# Designing a minibinder against a VapC family toxin

The target is a type II toxin-antitoxin system VapC family toxin from Cyanophyceae.

Target sequence: MTLDYVLDSNIFILLFNDQLDEPIPEGRLGFSVITEIELLSFAGLSDEDGQLIRQQLQVLERLPLDEAVSERAIRLRRRFRLKTPDAIVVASALVADAVLLTNDQQLLGVEGLRARALKMREAR

Starting minibinder sequence: MSEEEEKEKKKRRILLLKFQYEIMKAQLYGFEKENEEKKGNGEERKKLVKIARKLMKEIKKALEKYIKDGSGDIEKLEELFQEFQKLLFEQ

Computed backbone of the complex, before any changes:
Amino acid sequence: MTLDYVLDSNIFILLFNDQLDEPIPEGRLGFSVITEIELLSFAGLSDEDGQLIRQQLQVLERLPLDEAVSERAIRLRRRFRLKTPDAIVVASALVADAVLLTNDQQLLGVEGLRARALKMREAR
Amino acid sequence: MSEEEEKEKKKRRILLLKFQYEIMKAQLYGFEKENEEKKGNGEERKKLVKIARKLMKEIKKALEKYIKDGSGDIEKLEELFQEFQKLLFEQ
């Protein structure tokens, strides 16, 4: 019924590269069209790995770029100087009334957005 | 050469399997929450949650073994993941 978290592509990428030191929190998960595009267009992605990613995304809630998201993204761009992909991601989380999981510092600072970063591994 | 490419491919495969496991955990949580919120849901859904929880533990053990010794049964692990998906989404 309700969505708990929206996953930014940043979180998926960190998980895929084993850079998170914290599990994805338990809850109902969704993702935006932007996240889908970014994950599946990653350079060097094999057909096999891409198909696996598609299968996993099919079991999550896909948040469409509809009129509600578009209208909110327009206001976010005007107010916060966000790039369009970021505005759509934030708008998707706001429309879904969910917490955005992201380690992007710009998005963590957006006023009015519930956002949460996950702990990262120390890397060299 | 091709040995180095095989090592990198296996590393990536392990990370994708870890990703799949995290998604599976989130799915079970959502399924359990839905079950608690729907009054009068049958004993069938409770049995499905119980079976899914046992299967999730089996998957975790198989994944940890594959990561640790590198020669575990990847095909069985993939079958277990498919079984989990069927249990929750074909009902």

Every structure and binding effect described here is computed, and none has been measured.

## Helix 1 and the target's loop

What does E34->W do in the binder's first helix? Its predicted effect is negative. The glutamate only grazes target M1 and R28, and with tryptophan the prediction gives no reliable placement, so there are no new contacts to compare. An acidic side chain may suit the nearby arginine better than a bulky ring does. The starting design remains the parent sequence, the best so far and the one on which the next variant is built.

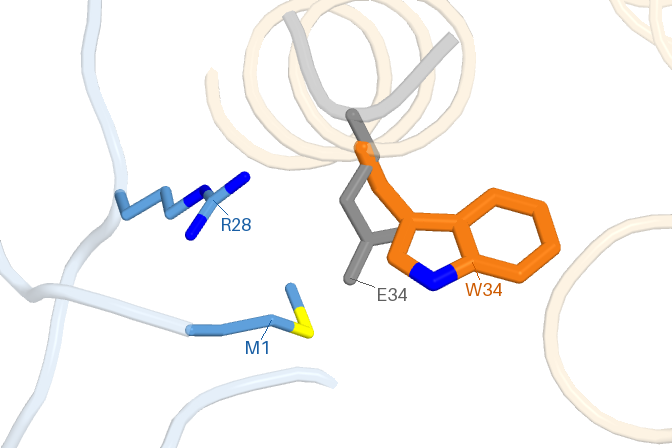
E34->W beside target M1 and R28, with the old side chain in gray, the new one in orange and target residues in blue. Only one of the repeated predictions is pictured each time, with dashes for its possible hydrogen bonds; a bond that most other predictions lack is treated as absent in the text.

How does A26->N fare, about two turns back along the helix? Predicted binding is about the same. Like alanine, the asparagine rests against target L29, and its amide adds a hydrogen bond to the backbone of target G27. Binder Y29 gains contact with target R28, while binder Q20 loses target Q56. These changes may offset one another, and the swap is not kept.

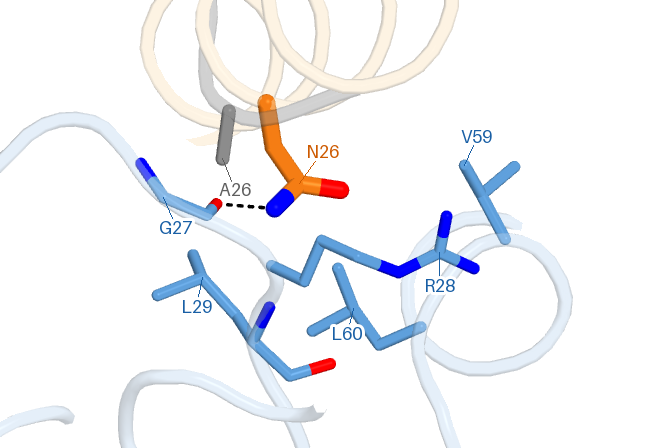
A26->N with target G27, R28, L29, V59 and L60.

What happens when Y29->G removes a side chain from helix 1 altogether? The modelled interface improves, and this variant becomes the parent sequence. Tyrosine lies against target loop residues E26 and G27, which glycine hardly reaches. Binder A26 now moves from target L29 to I24 and forms a backbone-to-backbone hydrogen bond with target G27, while binder I23 meets target L15. Binder L15 and Q27 lose their contacts with target F16 and V59, respectively. Removing the ring plausibly lets the helix settle closer to the loop.

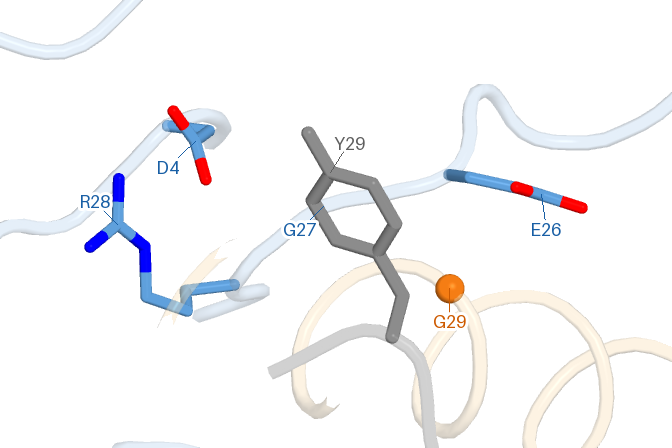
Y29->G with target D4, E26, G27 and R28.

## Helix 1 along the target's helices

Does the added hydroxyl of F19->Y matter? It does: the variant is a poorer predicted binder and is set aside. Both rings sit among target F12, L15, F16 and Q56, but binder E22 loses its contact with target L15. The nearly unchanged contacts explain little, though this largely hydrophobic patch may lack room for a longer ring with a polar tip.

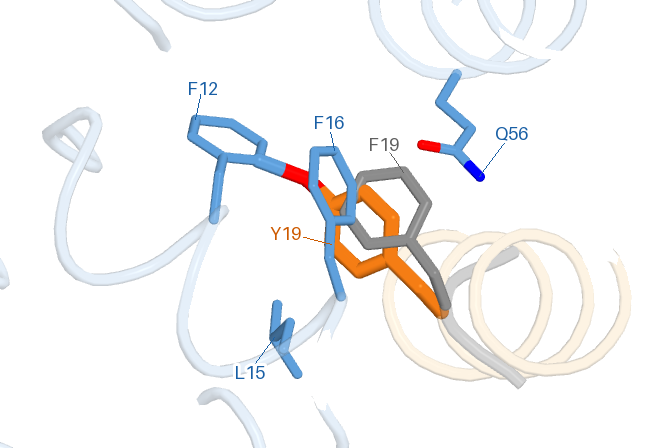
F19->Y among target F12, L15, F16 and Q56.

What about K9->R, near the start of helix 1? The predicted effect is neutral, so lysine stays. Neither positively charged side chain holds a lasting contact with the target in this setting. Binder I23 picks up a contact with target Q56, with no evident benefit.

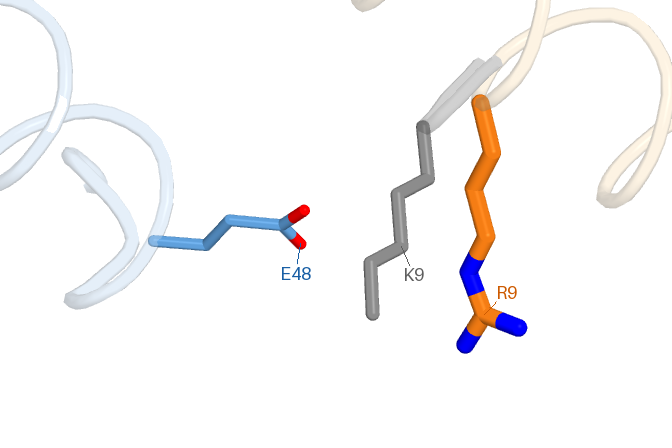
K9->R shown with target E48.

How does the interface respond to the larger side chain of L16->F? The modelled interface is about as good as before. Leucine touches target F16 and L52, whereas phenylalanine touches target D49, L52 and I53. The ring seems to trade one stretch of surface for another of similar worth, and the parent sequence keeps leucine.

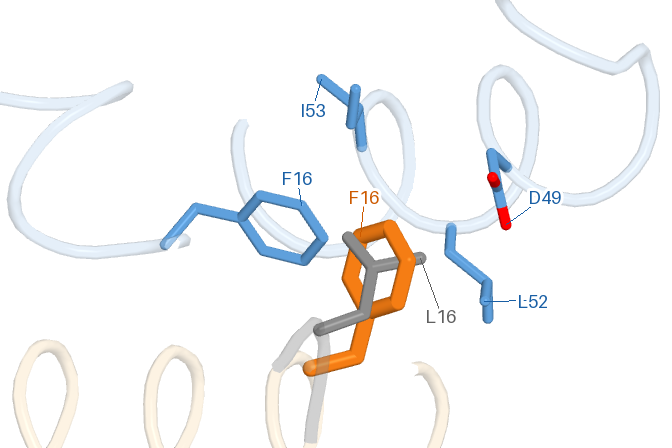
L16->F with target F16, D49, L52 and I53.

## Helices 1 and 3 around target Q56 and V59

What comes of shrinking side chains on both helices with F19->S + Q20->A + Q85->T? The result is a better predicted binder, and all three swaps enter the parent sequence. On helix 1, S19 gives up target F12, stays against target L15 and F16, and hydrogen-bonds to target Q56. Binder A20 still touches that glutamine, while T85 on helix 3 adds target Q58 to its contact with V59.

Nearby, the backbone of binder L16 also bonds to target Q56, and binder R13 and M24 reach target L52 and V59, respectively. Binder K18 loses its salt bridge to target D18, and binder E22 leaves target L15. Smaller side chains may let the target's Q56 amide find polar partners along the helix, although no single swap can take the credit.

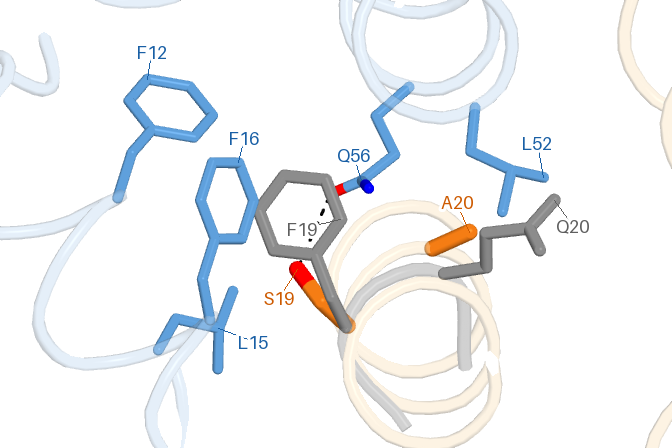
F19->S + Q20->A with target F12, L15, F16, L52 and Q56.

Does removing a negative charge from helix 3 with E78->Q make a difference? Predicted binding hardly moves. Glutamate only skims target L52 and Q55, while glutamine settles against both and makes a hydrogen bond to Q55 involving the backbone. Binder L16 also gains target I53. Added contacts evidently do not guarantee a better prediction, and the swap is dropped.

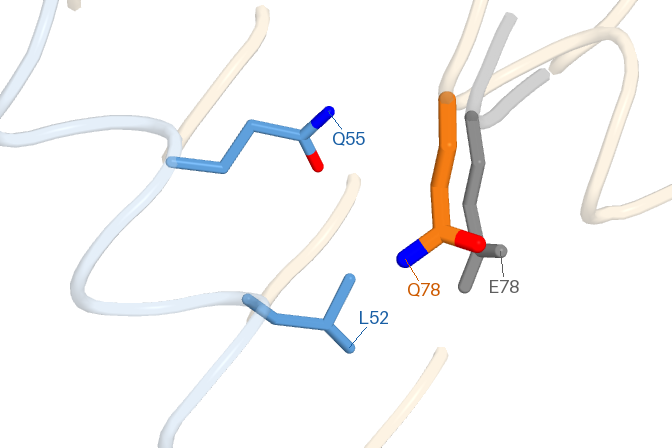
E78->Q beside target L52 and Q55.

What does M24->H do in the middle of helix 1? The predicted effect is positive, and histidine is carried forward. Both side chains lean on target V59, and the other changes are losses: binder R13 leaves target L52, and binder Q27 leaves target L29. The contacts do not account for the gain. A compact, partly polar ring might suit this spot better than a flexible methionine.

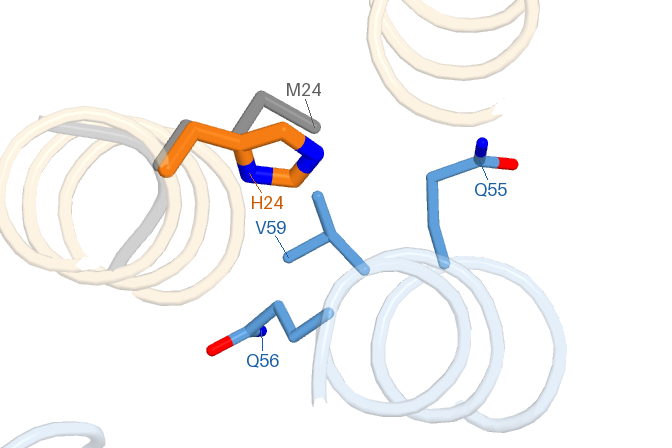
M24->H with target Q55, Q56 and V59.

How does A20->V + Q82->D + F89->H compare with the new parent sequence? It comes out about level as a predicted binder and is not adopted. Binder V20 reaches target L52 as well as Q56, and D82, like the glutamine before it, only brushes target Q55. Near the end of helix 3, H89 exchanges phenylalanine's contact with target V59 for a hydrogen bond to the backbone of target Q58.

The backbone hydrogen bond to target Q56 shifts from binder L16 to S19. Binder R13 gains a salt bridge to target D49 and binder L16 meets target I53, while binder Q27 loses target L60. This looks like a rearrangement with little net benefit.

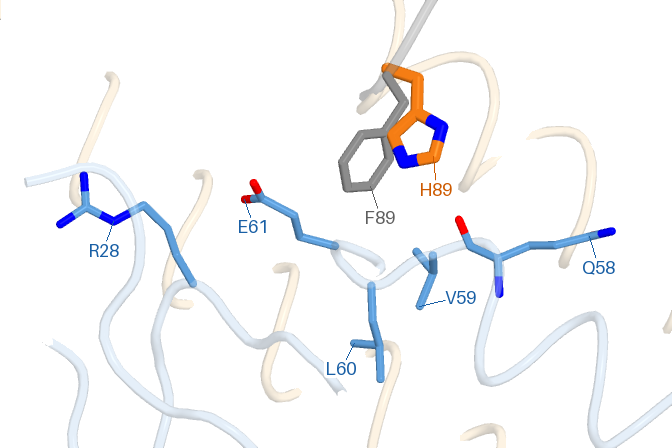
F89->H with target R28, Q58, V59, L60 and E61.

## The edges of the interface

Where does E8->K + G29->A + F89->K lead? The modelled interface neither improves nor deteriorates, and the parent sequence stands. Binder position 8 has no stable target partner with either charge. Binder K89 keeps the contact with target V59 and bonds to the backbone of target L60, while binder A20 gains a backbone hydrogen bond to target Q56.

At the loop, binder A29 touches target E26, but the backbone bond between binder A26 and target G27 disappears, as does binder F31's contact with target R28. Gains at one site may be cancelling losses at the other.

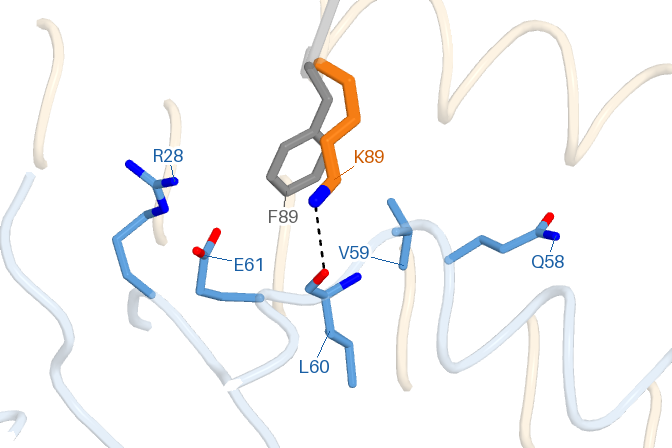
F89->K with target R28, Q58, V59, L60 and E61.

What is the effect of L15->F + H24->Q + A26->G, all on helix 1? The modelled interface deteriorates, and none is kept. Binder F15 lies against target N17 and D18, where leucine only grazed target F16 and D18. Binder Q24 still touches target V59, and binder G26 retains the backbone bond to target G27 but loses target I24. Binder Q27 moves from target L60 to L29, and binder E34 meets target R28. Losing alanine's methyl group and adding a helix-loosening glycine could be costly, but the other swaps may also be responsible.

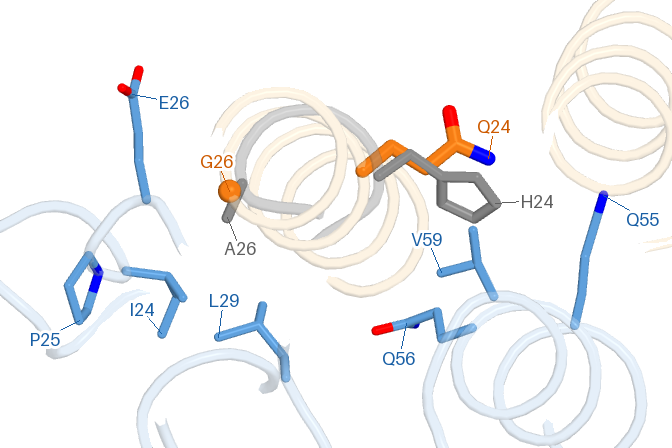
A26->G + H24->Q with target I24, P25, E26, L29, Q55, Q56 and V59.

And what of E78->K + L88->T + F89->K, all on helix 3? This variant is a better predicted binder and becomes the parent sequence. Where E78 touched target L52, K78 forms a salt bridge with target E48, hydrogen-bonds to target Q51, lies along target L52 and Q55, and adds a backbone hydrogen bond with Q55. Binder K89 keeps target V59 and bonds to the backbone of target Q58 and L60. Binder T88 just reaches target V59, where leucine had no lasting contact. Elsewhere, binder I23 gains target F12 and binder F31 loses target R28.

Lysine plausibly suits both sites because its carbon chain can cover hydrophobic surface while its amine reaches an oxygen. F89->K also appeared in a neutral variant, however, and none of these swaps is tested alone.

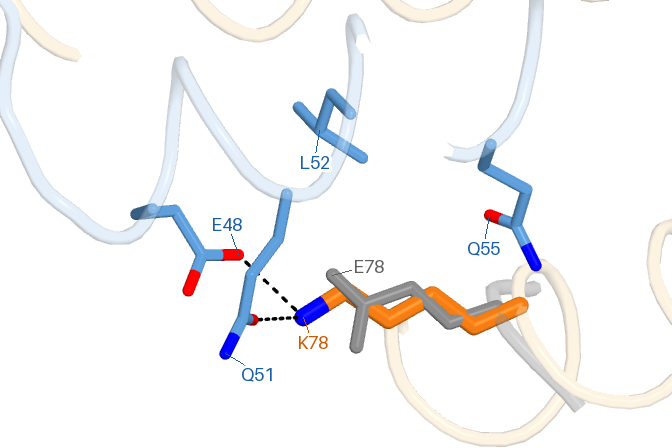
E78->K with target E48, Q51, L52 and Q55.

Does K9->R behave differently in this new background? Its predicted effect is again neutral, and lysine stays. This time arginine forms a salt bridge with target E48, where lysine had no regular partner. Binder R13 also touches target E48, while binder L17 loses target L52. With binder K78 already paired to that glutamate, another positive charge may add little.

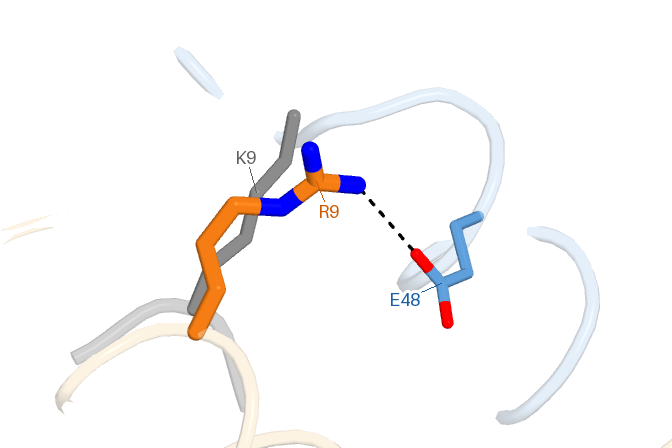
K9->R beside target E48.

## The binder's loops and the helices they join

What does N41->K do in the loop after helix 1? Predicted binding is essentially unchanged. Neither asparagine nor lysine stays in contact with the target, which probably leaves the added charge with nothing to act on. The parent sequence keeps N41.

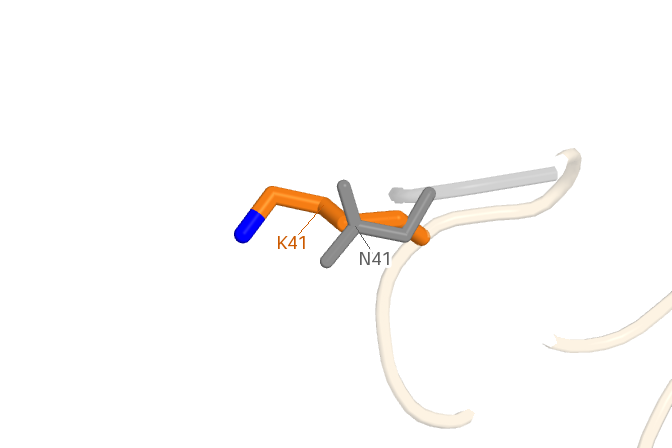
N41->K, with no target residue close enough to be drawn.

How about a negative charge in the loop before helix 3, from S71->D? The modelled interface holds steady, and the swap is not carried forward. Serine and aspartate both lack a persistent target contact, so this position probably has little influence on the interface.

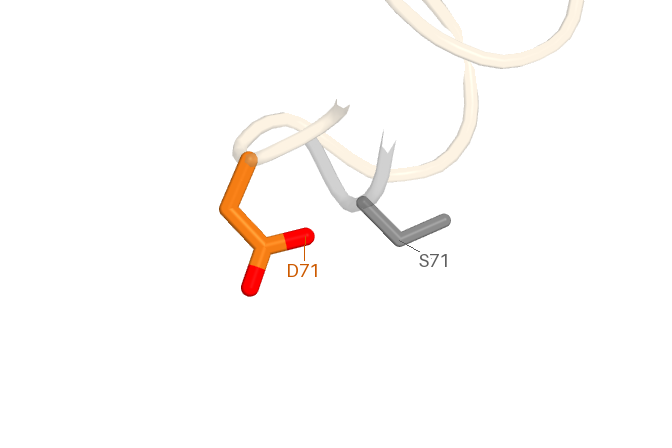
S71->D, with no target residue near enough to appear.

What follows from H24->I + I74->K + F84->I, on helices 1 and 3? The variant is a far poorer predicted binder, and the parent sequence is retained. Binder I24 only grazes target V59, which histidine rested against. Binder I84 still touches that valine, as phenylalanine did, and binder position 74 hardly reaches target E48 with either side chain.

Binder K78 loses its contact with target L52 and its backbone bond with target Q55, and binder T85 loses target V59. Binder R13 gains target E48 and a salt bridge to target D49, and binder L16 gains target I53, but these do not compensate. The pattern suggests that helix 3 has shifted, perhaps through altered packing within the binder, though no one swap can be blamed.

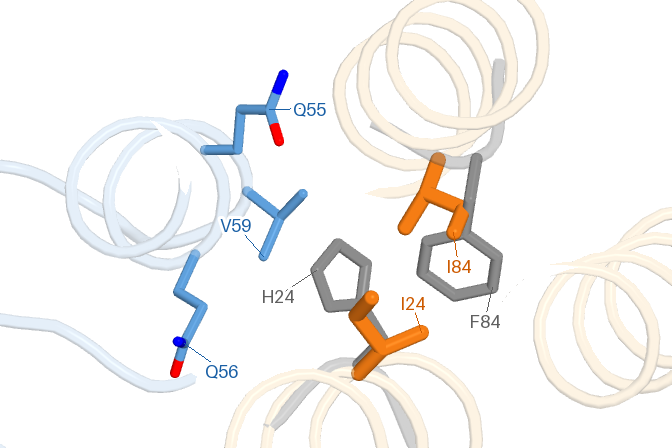
H24->I + F84->I with target Q55, Q56 and V59.

## What this target wants from a binder

The best design overall carries F19->S + Q20->A + M24->H + Y29->G + E78->K + Q85->T + L88->T + F89->K. It is a far better predicted binder than the start, and its interface is modelled with confidence.

Final sequence: MSEEEEKEKKKRRILLLKSAYEIHKAQLGGFEKENEEKKGNGEERKKLVKIARKLMKEIKKALEKYIKDGSGDIEKLKELFQEFTKLTKEQ

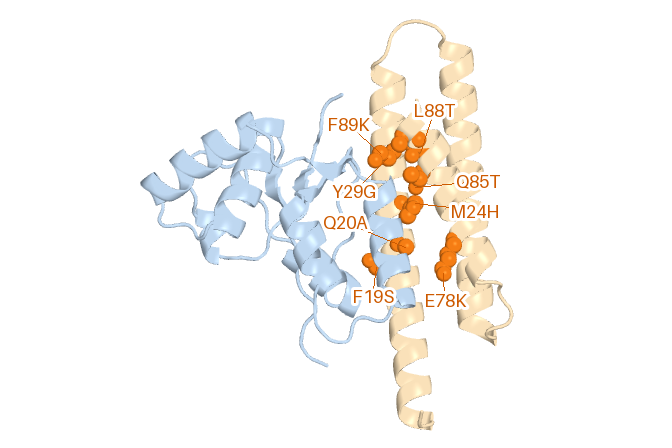
The whole final complex, with the target in pale blue, the binder in pale orange and side chains that differ from the start as orange spheres.

On helix 1, the predictions favor hydrophobic side chains interspersed with small ones. Binder L16, L17 and I23 cover the patch formed by target F12, L15, F16, L52 and L60, while the small S19 and A20, introduced together with T85, hydrogen-bond to target Q56. At the target's loop, the favored pairing is alanine at binder position 26 and glycine at 29, with A26 bonded to the backbone of target G27. Binder Q27 bonds to the backbone of target L29 and V59, and binder K33 and E34 offer opposite charges to target D4 and R28.

Around target V59, the favored arrangement is binder H24, F84 and T85, with binder F81 against target Q55. The predictions also favor the helix 3 combination that places lysines at 78 and 89, the first reaching target E48 and Q51 and the second the backbone of target Q58 and L60.

The predictions argue against tryptophan at binder position 34 and tyrosine at 19 or 29. They also disfavor both combinations that replace H24, especially the one that changes I74 and F84 as well. Extra charges at loop positions 41 and 71, or arginine at position 9, are expected to do little for binding.